Minibinder design against the Algoriphagus DUF4174 protein

A tryptophan on a loop is the landmark of this site on the DUF4174 domain-containing protein from Algoriphagus. The binder is an 88-residue minibinder. Every structure and binding outcome here is computed, and none is measured.

Target sequence: MSFLIFNFILLSLLFSNPKTPKDLVWKHRVLIIQSSELDSVWFQDNLKEDLTDRKLLIFHFQQGTLLKTNFEEKIDSGKFLEKLKNSDEMEYRWALIGLDGGVKNLGKSNPLPLEIFRIIDSMPMRSAEIRKSGK

Starting binder sequence: SEEEEEEEESEEEKQERVKRALEEAELLKEDLQEEEEEEEESEEEEEEKKSRVERMADIFVLVMDVPDLSPELRDKFDEIMEEVKPYF

A model of the two together, with the target as the first chain:
Amino acid sequence: MSFLIFNFILLSLLFSNPKTPKDLVWKHRVLIIQSSELDSVWFQDNLKEDLTDRKLLIFHFQQGTLLKTNFEEKIDSGKFLEKLKNSDEMEYRWALIGLDGGVKNLGKSNPLPLEIFRIIDSMPMRSAEIRKSGK
Amino acid sequence: SEEEEEEEESEEEKQERVKRALEEAELLKEDLQEEEEEEEESEEEEEEKKSRVERMADIFVLVMDVPDLSPELRDKFDEIMEEVKPYF
């Protein structure tokens, strides 16, 4: 691959439109966390297979700024943070979005991985994924 | 030509399988919506509703594994999913 072609590919990646939660529908489950404390447990190596198996992306925000994620593309943070609000003007600590793009759960305290995995594993889509994989 | 036909049929077969699966999902959706209008549910009716939801989920996982759906099939998939979200 020539140097010019390689640089063109890199430049085009920089001009990609930021992704929104709608762009992830039927591709990933989404966990949005806004917390004053960094919870690095979600990004530890020993959790990666469990996240990948469930198609789960983590978006950890602090004070409205994306601090860490396992998603490799640029996002529109405002569109993600909107999912933390409910009709009663309450702002939640986290939101879990299913494959269908629907908000499945909201929580007021930092979520634990086991807690989130149990919620996902109770979903009809998760059971169907397990049936298809032959696990 | 058999190799060419098999390769072309494999892609067309994937699109046709998704088309038939979405037609089934449409019927399951209609059945779920009609049953919800009934006010009382027995344990047998609850199990049948759960079974239909599980079948629809199997269909949706199948659709998710086909990366290059025709625009028509993608639109149909999206439409069905919006209508059945409350069951999932």

Binder helix 3 lies against a helical stretch of the target, from Pro124 to Lys132, and reaches its Trp26. Binder helix 4 meets the target's Trp26 and Asp100. Each design applies swaps to the working design, the best binder so far.

Design 1. The model estimates that A57W, D58F and F60M together sharply diminish binding. No reliable pose emerges. In the working design, Ala57 sits against target Pro124 and Met125, Phe60 touches Met125, and Asp58 forms a salt bridge with target Arg131. Phenylalanine cannot keep that bridge and tryptophan may crowd the helices, though neither effect is isolated.

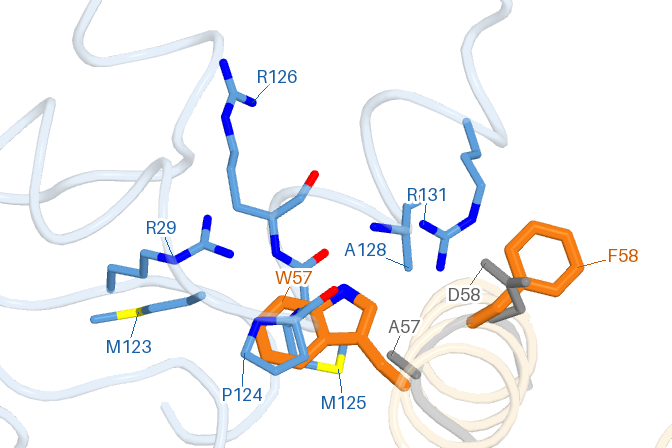
A57W and D58F laid onto the earlier pose near target Pro124, Met125 and Arg131, with old side chains gray, new ones orange and target residues blue. Only one of the repeated predictions is pictured each time, with dashes for its possible hydrogen bonds; some don't hold up in repeat predictions, and the text doesn't count them.

Design 2. Should the binder carry M64W, F77Y, K85Y and F88Y, its affinity is predicted to fall steeply. The complex cannot be placed with confidence. The original residues cover target Trp26 (Met64, Phe77), Asp100 (Lys85), and Pro124 and Met125 (Phe88). All four replacements add bulk, which these surfaces may not accommodate.

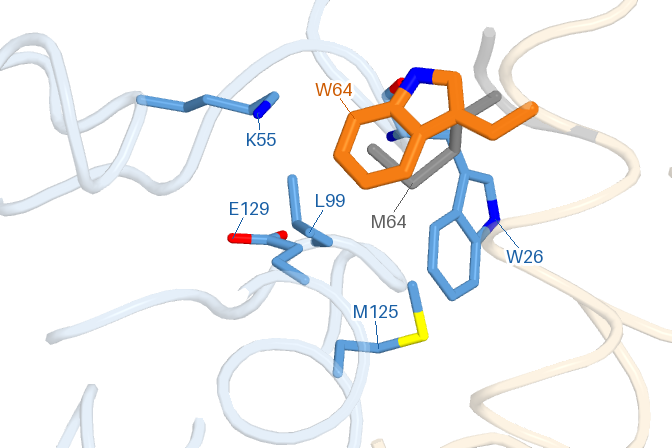
M64W beside target Trp26, Lys55 and Leu99.

Design 3. Predicted binding after K85M and F88R: greatly reduced. Again there is no dependable pose. The pair removes a positive charge beside the target's acidic Asp100 and puts one where Phe88 covers the target's nonpolar Pro124 and Met125. Either mismatch could be responsible.

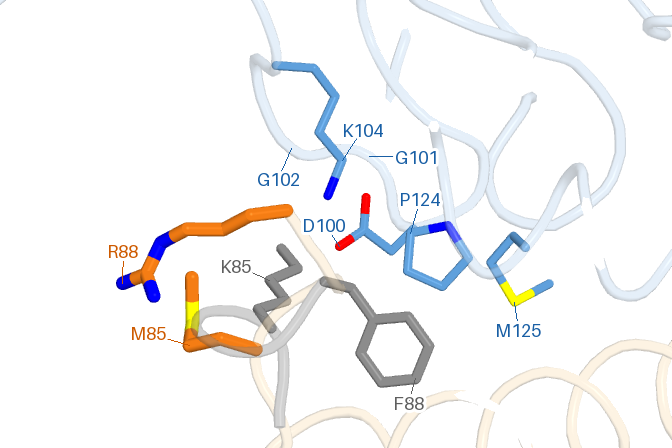
F88R and K85M near target Asp100, Lys104, Pro124 and Met125.

Design 4. The combination of A57F, V61D, M81L and F88A likely disfavors complex formation in the model. Its pose is unresolved. Val61, which rests on target Ala128, Glu129 and Lys132, becomes an acid that Glu129 could repel. The binder also gains bulk at 57 and loses the ring at 88, both facing target Met125, and reshapes position 81 against target Trp26. Their separate effects are unknown.

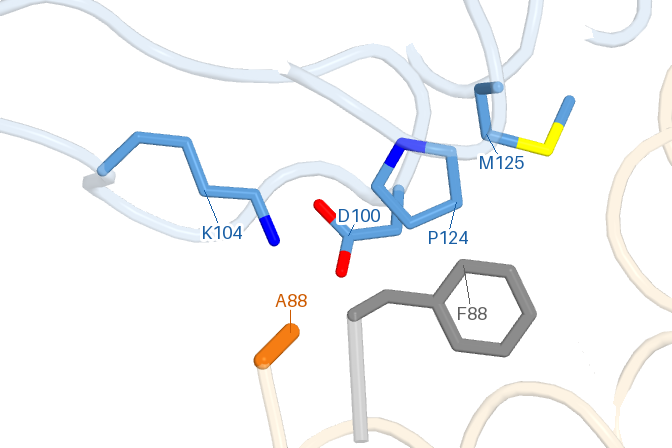
F88A laid onto the earlier pose near target Pro124 and Met125.

Design 5. The M64I variant looks, by prediction, like a better binder than the working design. Met64 in helix 3 spreads across target Trp26, Lys55 and Leu99, while isoleucine touches only Trp26. Nearby, binder Val61 trades target Glu129 for Met125. A compact, less flexible side chain may seat better on the tryptophan ring. This becomes the working design.

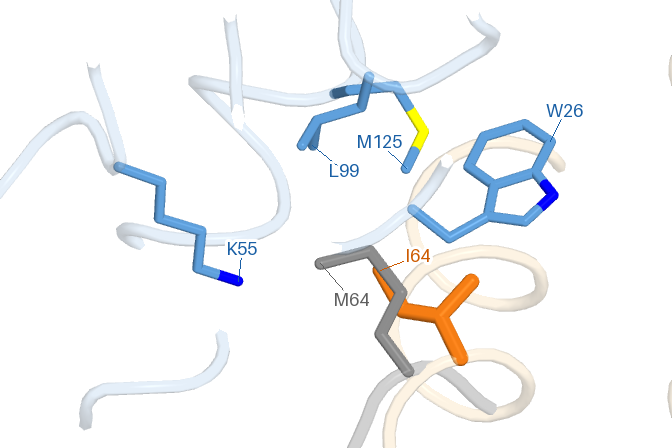
M64I with target Trp26, Lys55, Leu99 and Met125.

Design 6. The variant with E54G and V61I, modelled with the target, is seemingly no different as a binder. Gly54 keeps the hydrogen bond to target Arg131, which uses the binder's backbone and needs no side chain. Ile61 adds target Glu129 to valine's contacts with Met125, Ala128 and Lys132. Neither swap is kept.

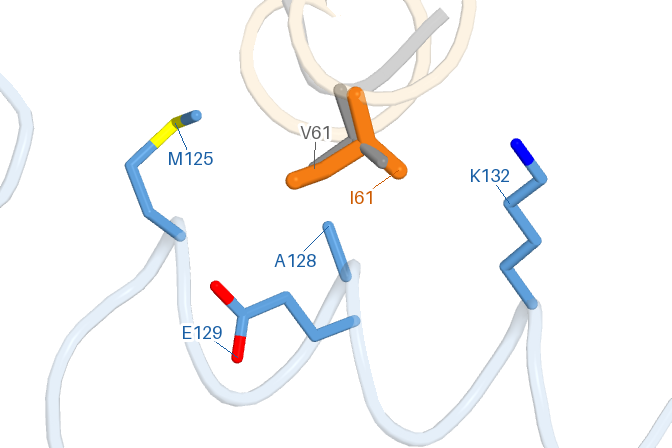
V61I with target Met125, Ala128, Glu129 and Lys132.

Design 7. The model estimates that E54Q, I64V and F88V greatly diminish binding. Gln54 retains the backbone bond to target Arg131, Val64 still meets target Trp26, and binder Lys85 gains a backbone bond to target Lys104. Val88, however, only grazes the target's Pro124 and Met125, which phenylalanine covers. That loss is the most plausible cause, although the smaller residue at 64 may contribute.

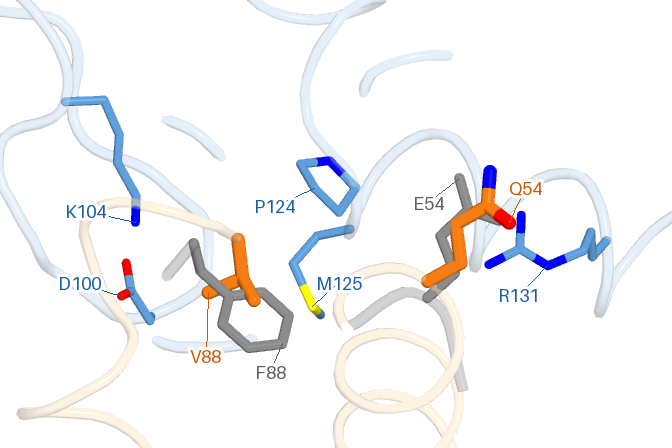
F88V and E54Q with target Pro124, Met125 and Arg131.

Design 8. Should the binder carry I64R, its affinity is expected to drop sharply. No credible pose remains. This lone swap replaces a nonpolar contact on target Trp26 with a long, charged side chain. Arginine can stack on tryptophan, but here burying its charge near target Leu99 and Lys55 probably costs too much.

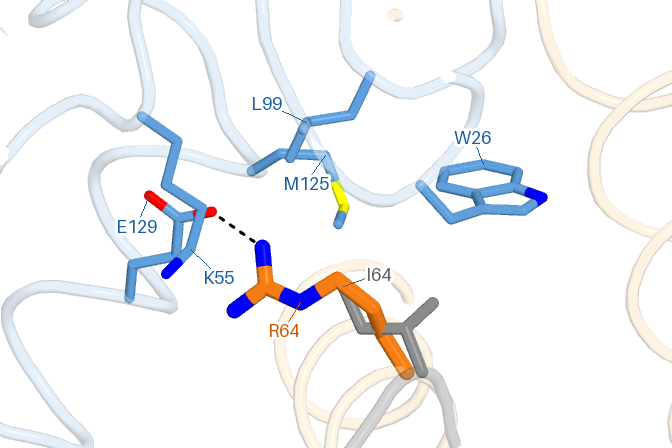
I64R near target Trp26, Lys55 and Leu99.

Design 9. Computed binding after V53L and D65N: reduced, tentatively. Leu53 in helix 3 fails to hold valine's contact with target Pro124. In the loop after that helix, neutral Asn65 only brushes target Lys132, with which aspartate forms a salt bridge. Binder Phe88 also slips off target Met125. The cost could come from either swap.

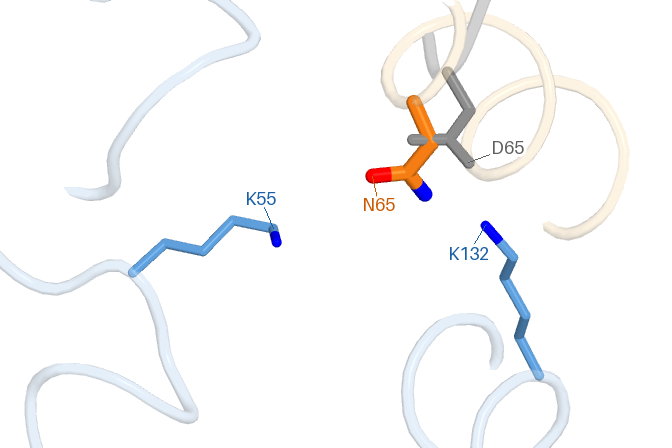
D65N with target Lys55 and Lys132.

Design 10. Taken together, E41L, I64M, F77L and M81K likely leave predicted complex formation unaffected. Position 41 has no stable target contact before or after. Met64 regains target Lys55 and Leu99. On target Trp26, Leu77 nearly loses touch, Lys81 takes methionine's place, presumably through its carbon chain, and binder Phe60 joins in. Binder Lys85 leaves target Asp100. Gains and losses may cancel, and the working design stands.

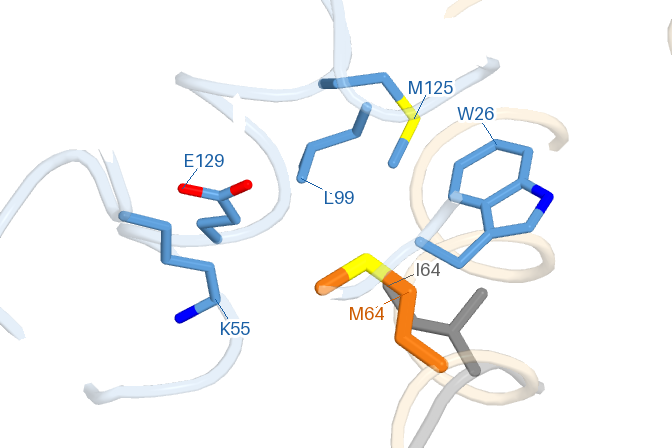
I64M with target Trp26, Lys55 and Leu99.

Design 11. The variant with E54N, D58E, V61Y and F77W looks like a far worse binder in the prediction. It yields no trustworthy pose. Tyrosine may be too large for Val61's place against target Met125, Ala128 and Lys132. The set also enlarges the ring facing target Trp26 and alters both binder residues that bond to target Arg131, so the cause stays open.

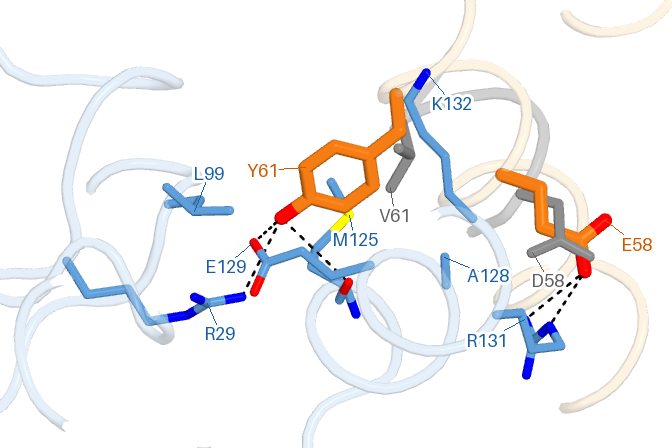
V61Y and D58E near target Ala128, Glu129, Arg131 and Lys132.

Design 12. Modelled in complex, the variant with V61I and D78N seems to bind about as well as the working design. Ile61 again extends to target Glu129, and position 78 in helix 4 only skims target Trp26 as either residue. Position 61 appears to accept an extra carbon without profiting from it. The swaps are dropped.

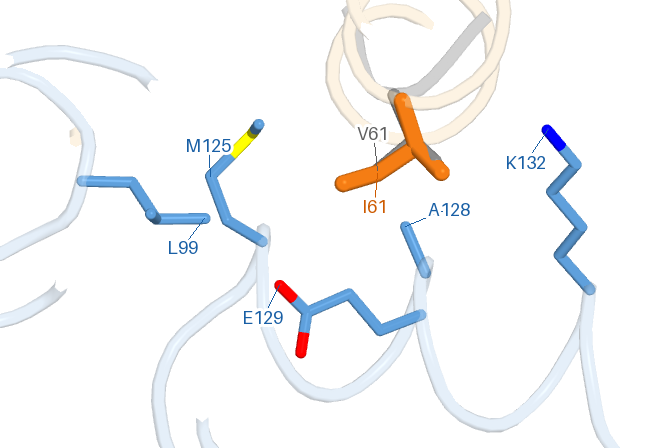
V61I beside target Met125, Ala128, Glu129 and Lys132.

Design 13. The model estimates that F60I and K85R boost binding. Ile60 touches both Trp26 and Met125 of the target, where phenylalanine reaches only Met125, though binder Val61 lets go of Met125. Arg85 still lies against target Asp100 and adds a hydrogen bond to its backbone, a role suited to arginine's long reach and several donors. Either swap may help, and both enter the working design.

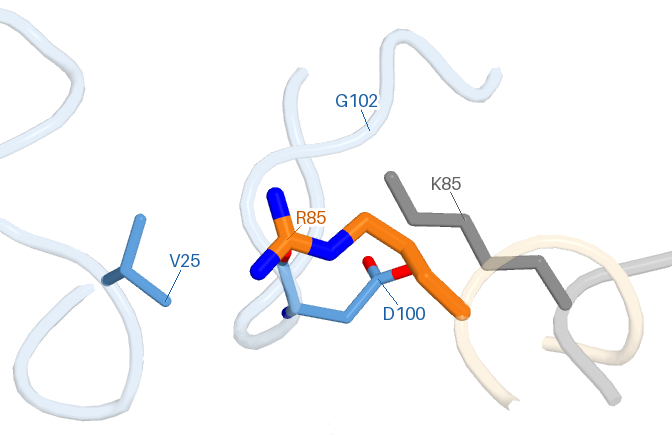
K85R with target Val25, Asp100 and Gly102.

Design 14. Should the binder carry E54A, A57S and Y87F, its affinity is predicted to rise. Ala54 preserves the backbone bond to target Arg131. Ser57 stays on target Met125, but both it and binder Phe88 lose target Pro124. Position 87 makes no lasting target contact either way. The contacts do not explain the gain, though alanine's preference for helices may play a part. All three swaps carry forward.

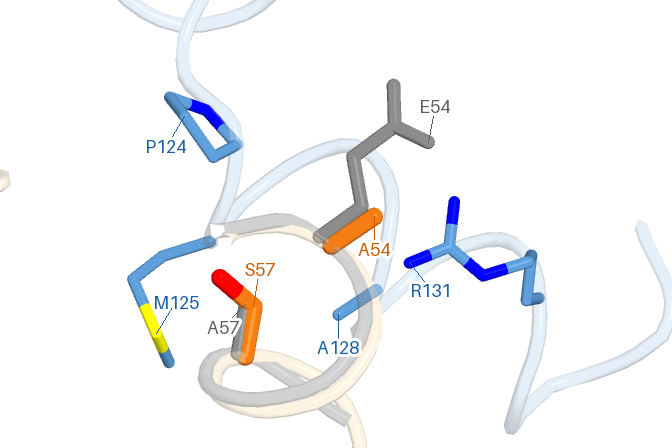
A57S and E54A with target Pro124, Met125 and Arg131.

Design 15. Predicted binding after E6L, A21Y, D31A and S57A: improved, tentatively. The first three lie in helices 1 and 2, with no persistent target contact, and the restored Ala57 meets target Met125 as serine does. Binder Val61 gains a backbone bond to target Lys132, Arg85 reaches target Trp26, and Phe88 reaches target Asp100. The binder's Asp65 loses its salt bridge and its Phe77 leaves Trp26. The binder may be settling differently, but no single swap can be credited. This becomes the working design.

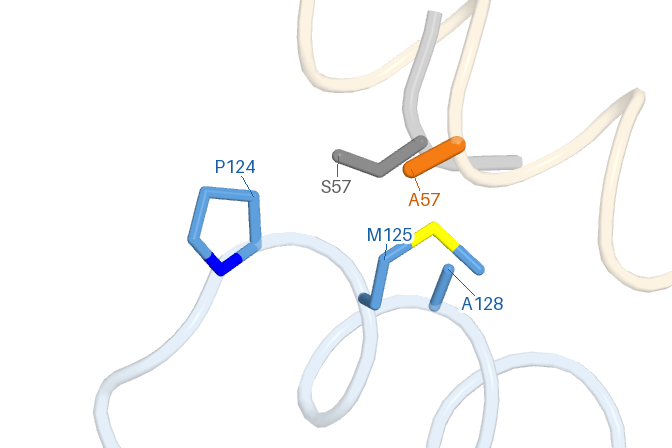
S57A with target Pro124, Met125 and Ala128.

Design 16. The set A57V, E82D and R85N likely disfavors complex formation, by a wide computed margin. Val57 still meets target Met125, and position 82 stays clear of the target. Arg85 lies on target Val25 and Trp26 and bonds to the Asp100 backbone, whereas the shorter Asn85 scarcely reaches Asp100. Helix 3 loses target Pro124 and its backbone bonds to Arg131 and Lys132, perhaps through added bulk at 57. New salt bridges from binder Asp65 to target Lys55 and Lys132, and an Ile64 contact with Lys55, do not compensate.

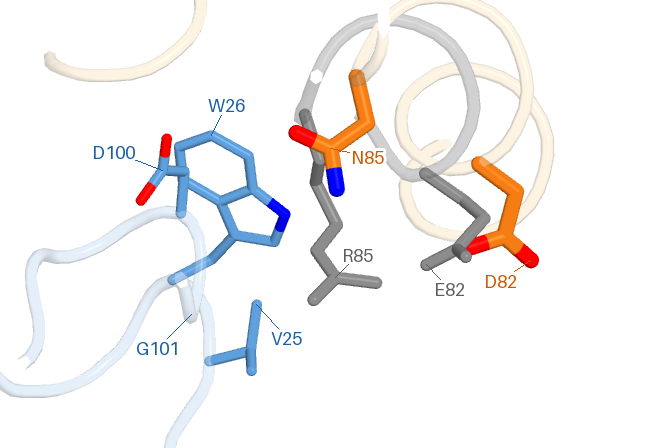
R85N and E82D with target Val25, Trp26 and Asp100.

Design 15 is the best overall, with a confidently modelled interface and far better predicted binding than the start. It carries E6L, A21Y, D31A, E54A, F60I, M64I, K85R and Y87F.

Final binder sequence: SEEEELEEESEEEKQERVKRYLEEAELLKEALQEEEEEEEESEEEEEEKKSRVARMADIIVLVIDVPDLSPELRDKFDEIMEEVRPFF

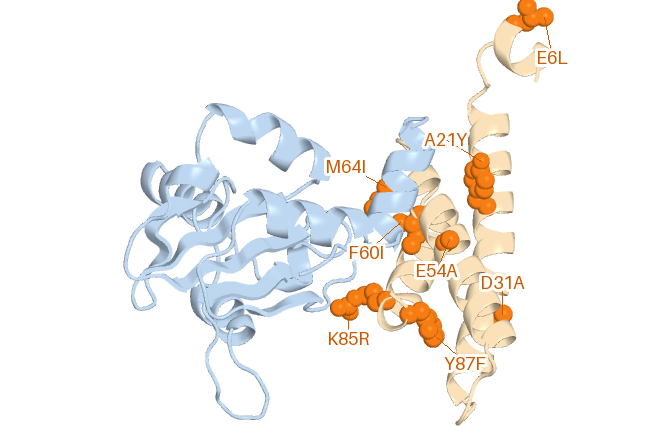
The whole final complex, with the target pale blue, the binder pale orange and side chains that differ from the start as orange spheres.

The predictions favor nonpolar cover for the target's Trp26 and Met125. Binder Ile64 and Met81 lie on Trp26, while Ile60 and Phe88 span both. Isoleucine at 64 is the only gain traced to a single swap. Arginine at 85 suits the target loops at Val25, Trp26 and Asp100. Along the target helix, the predictions favor valine at binder position 53, alanine or serine at 57, valine or isoleucine at 61, and Asp58 paired with target Arg131. Position 54 bonds through its backbone and can be small.

The clearest thing to avoid is arginine at 64. Designs also fare worse in the predictions when they put larger residues at 57, an acid or an aromatic at 61, a replacement for Phe88, or a neutral residue at 85, though each of these is tested only alongside other swaps.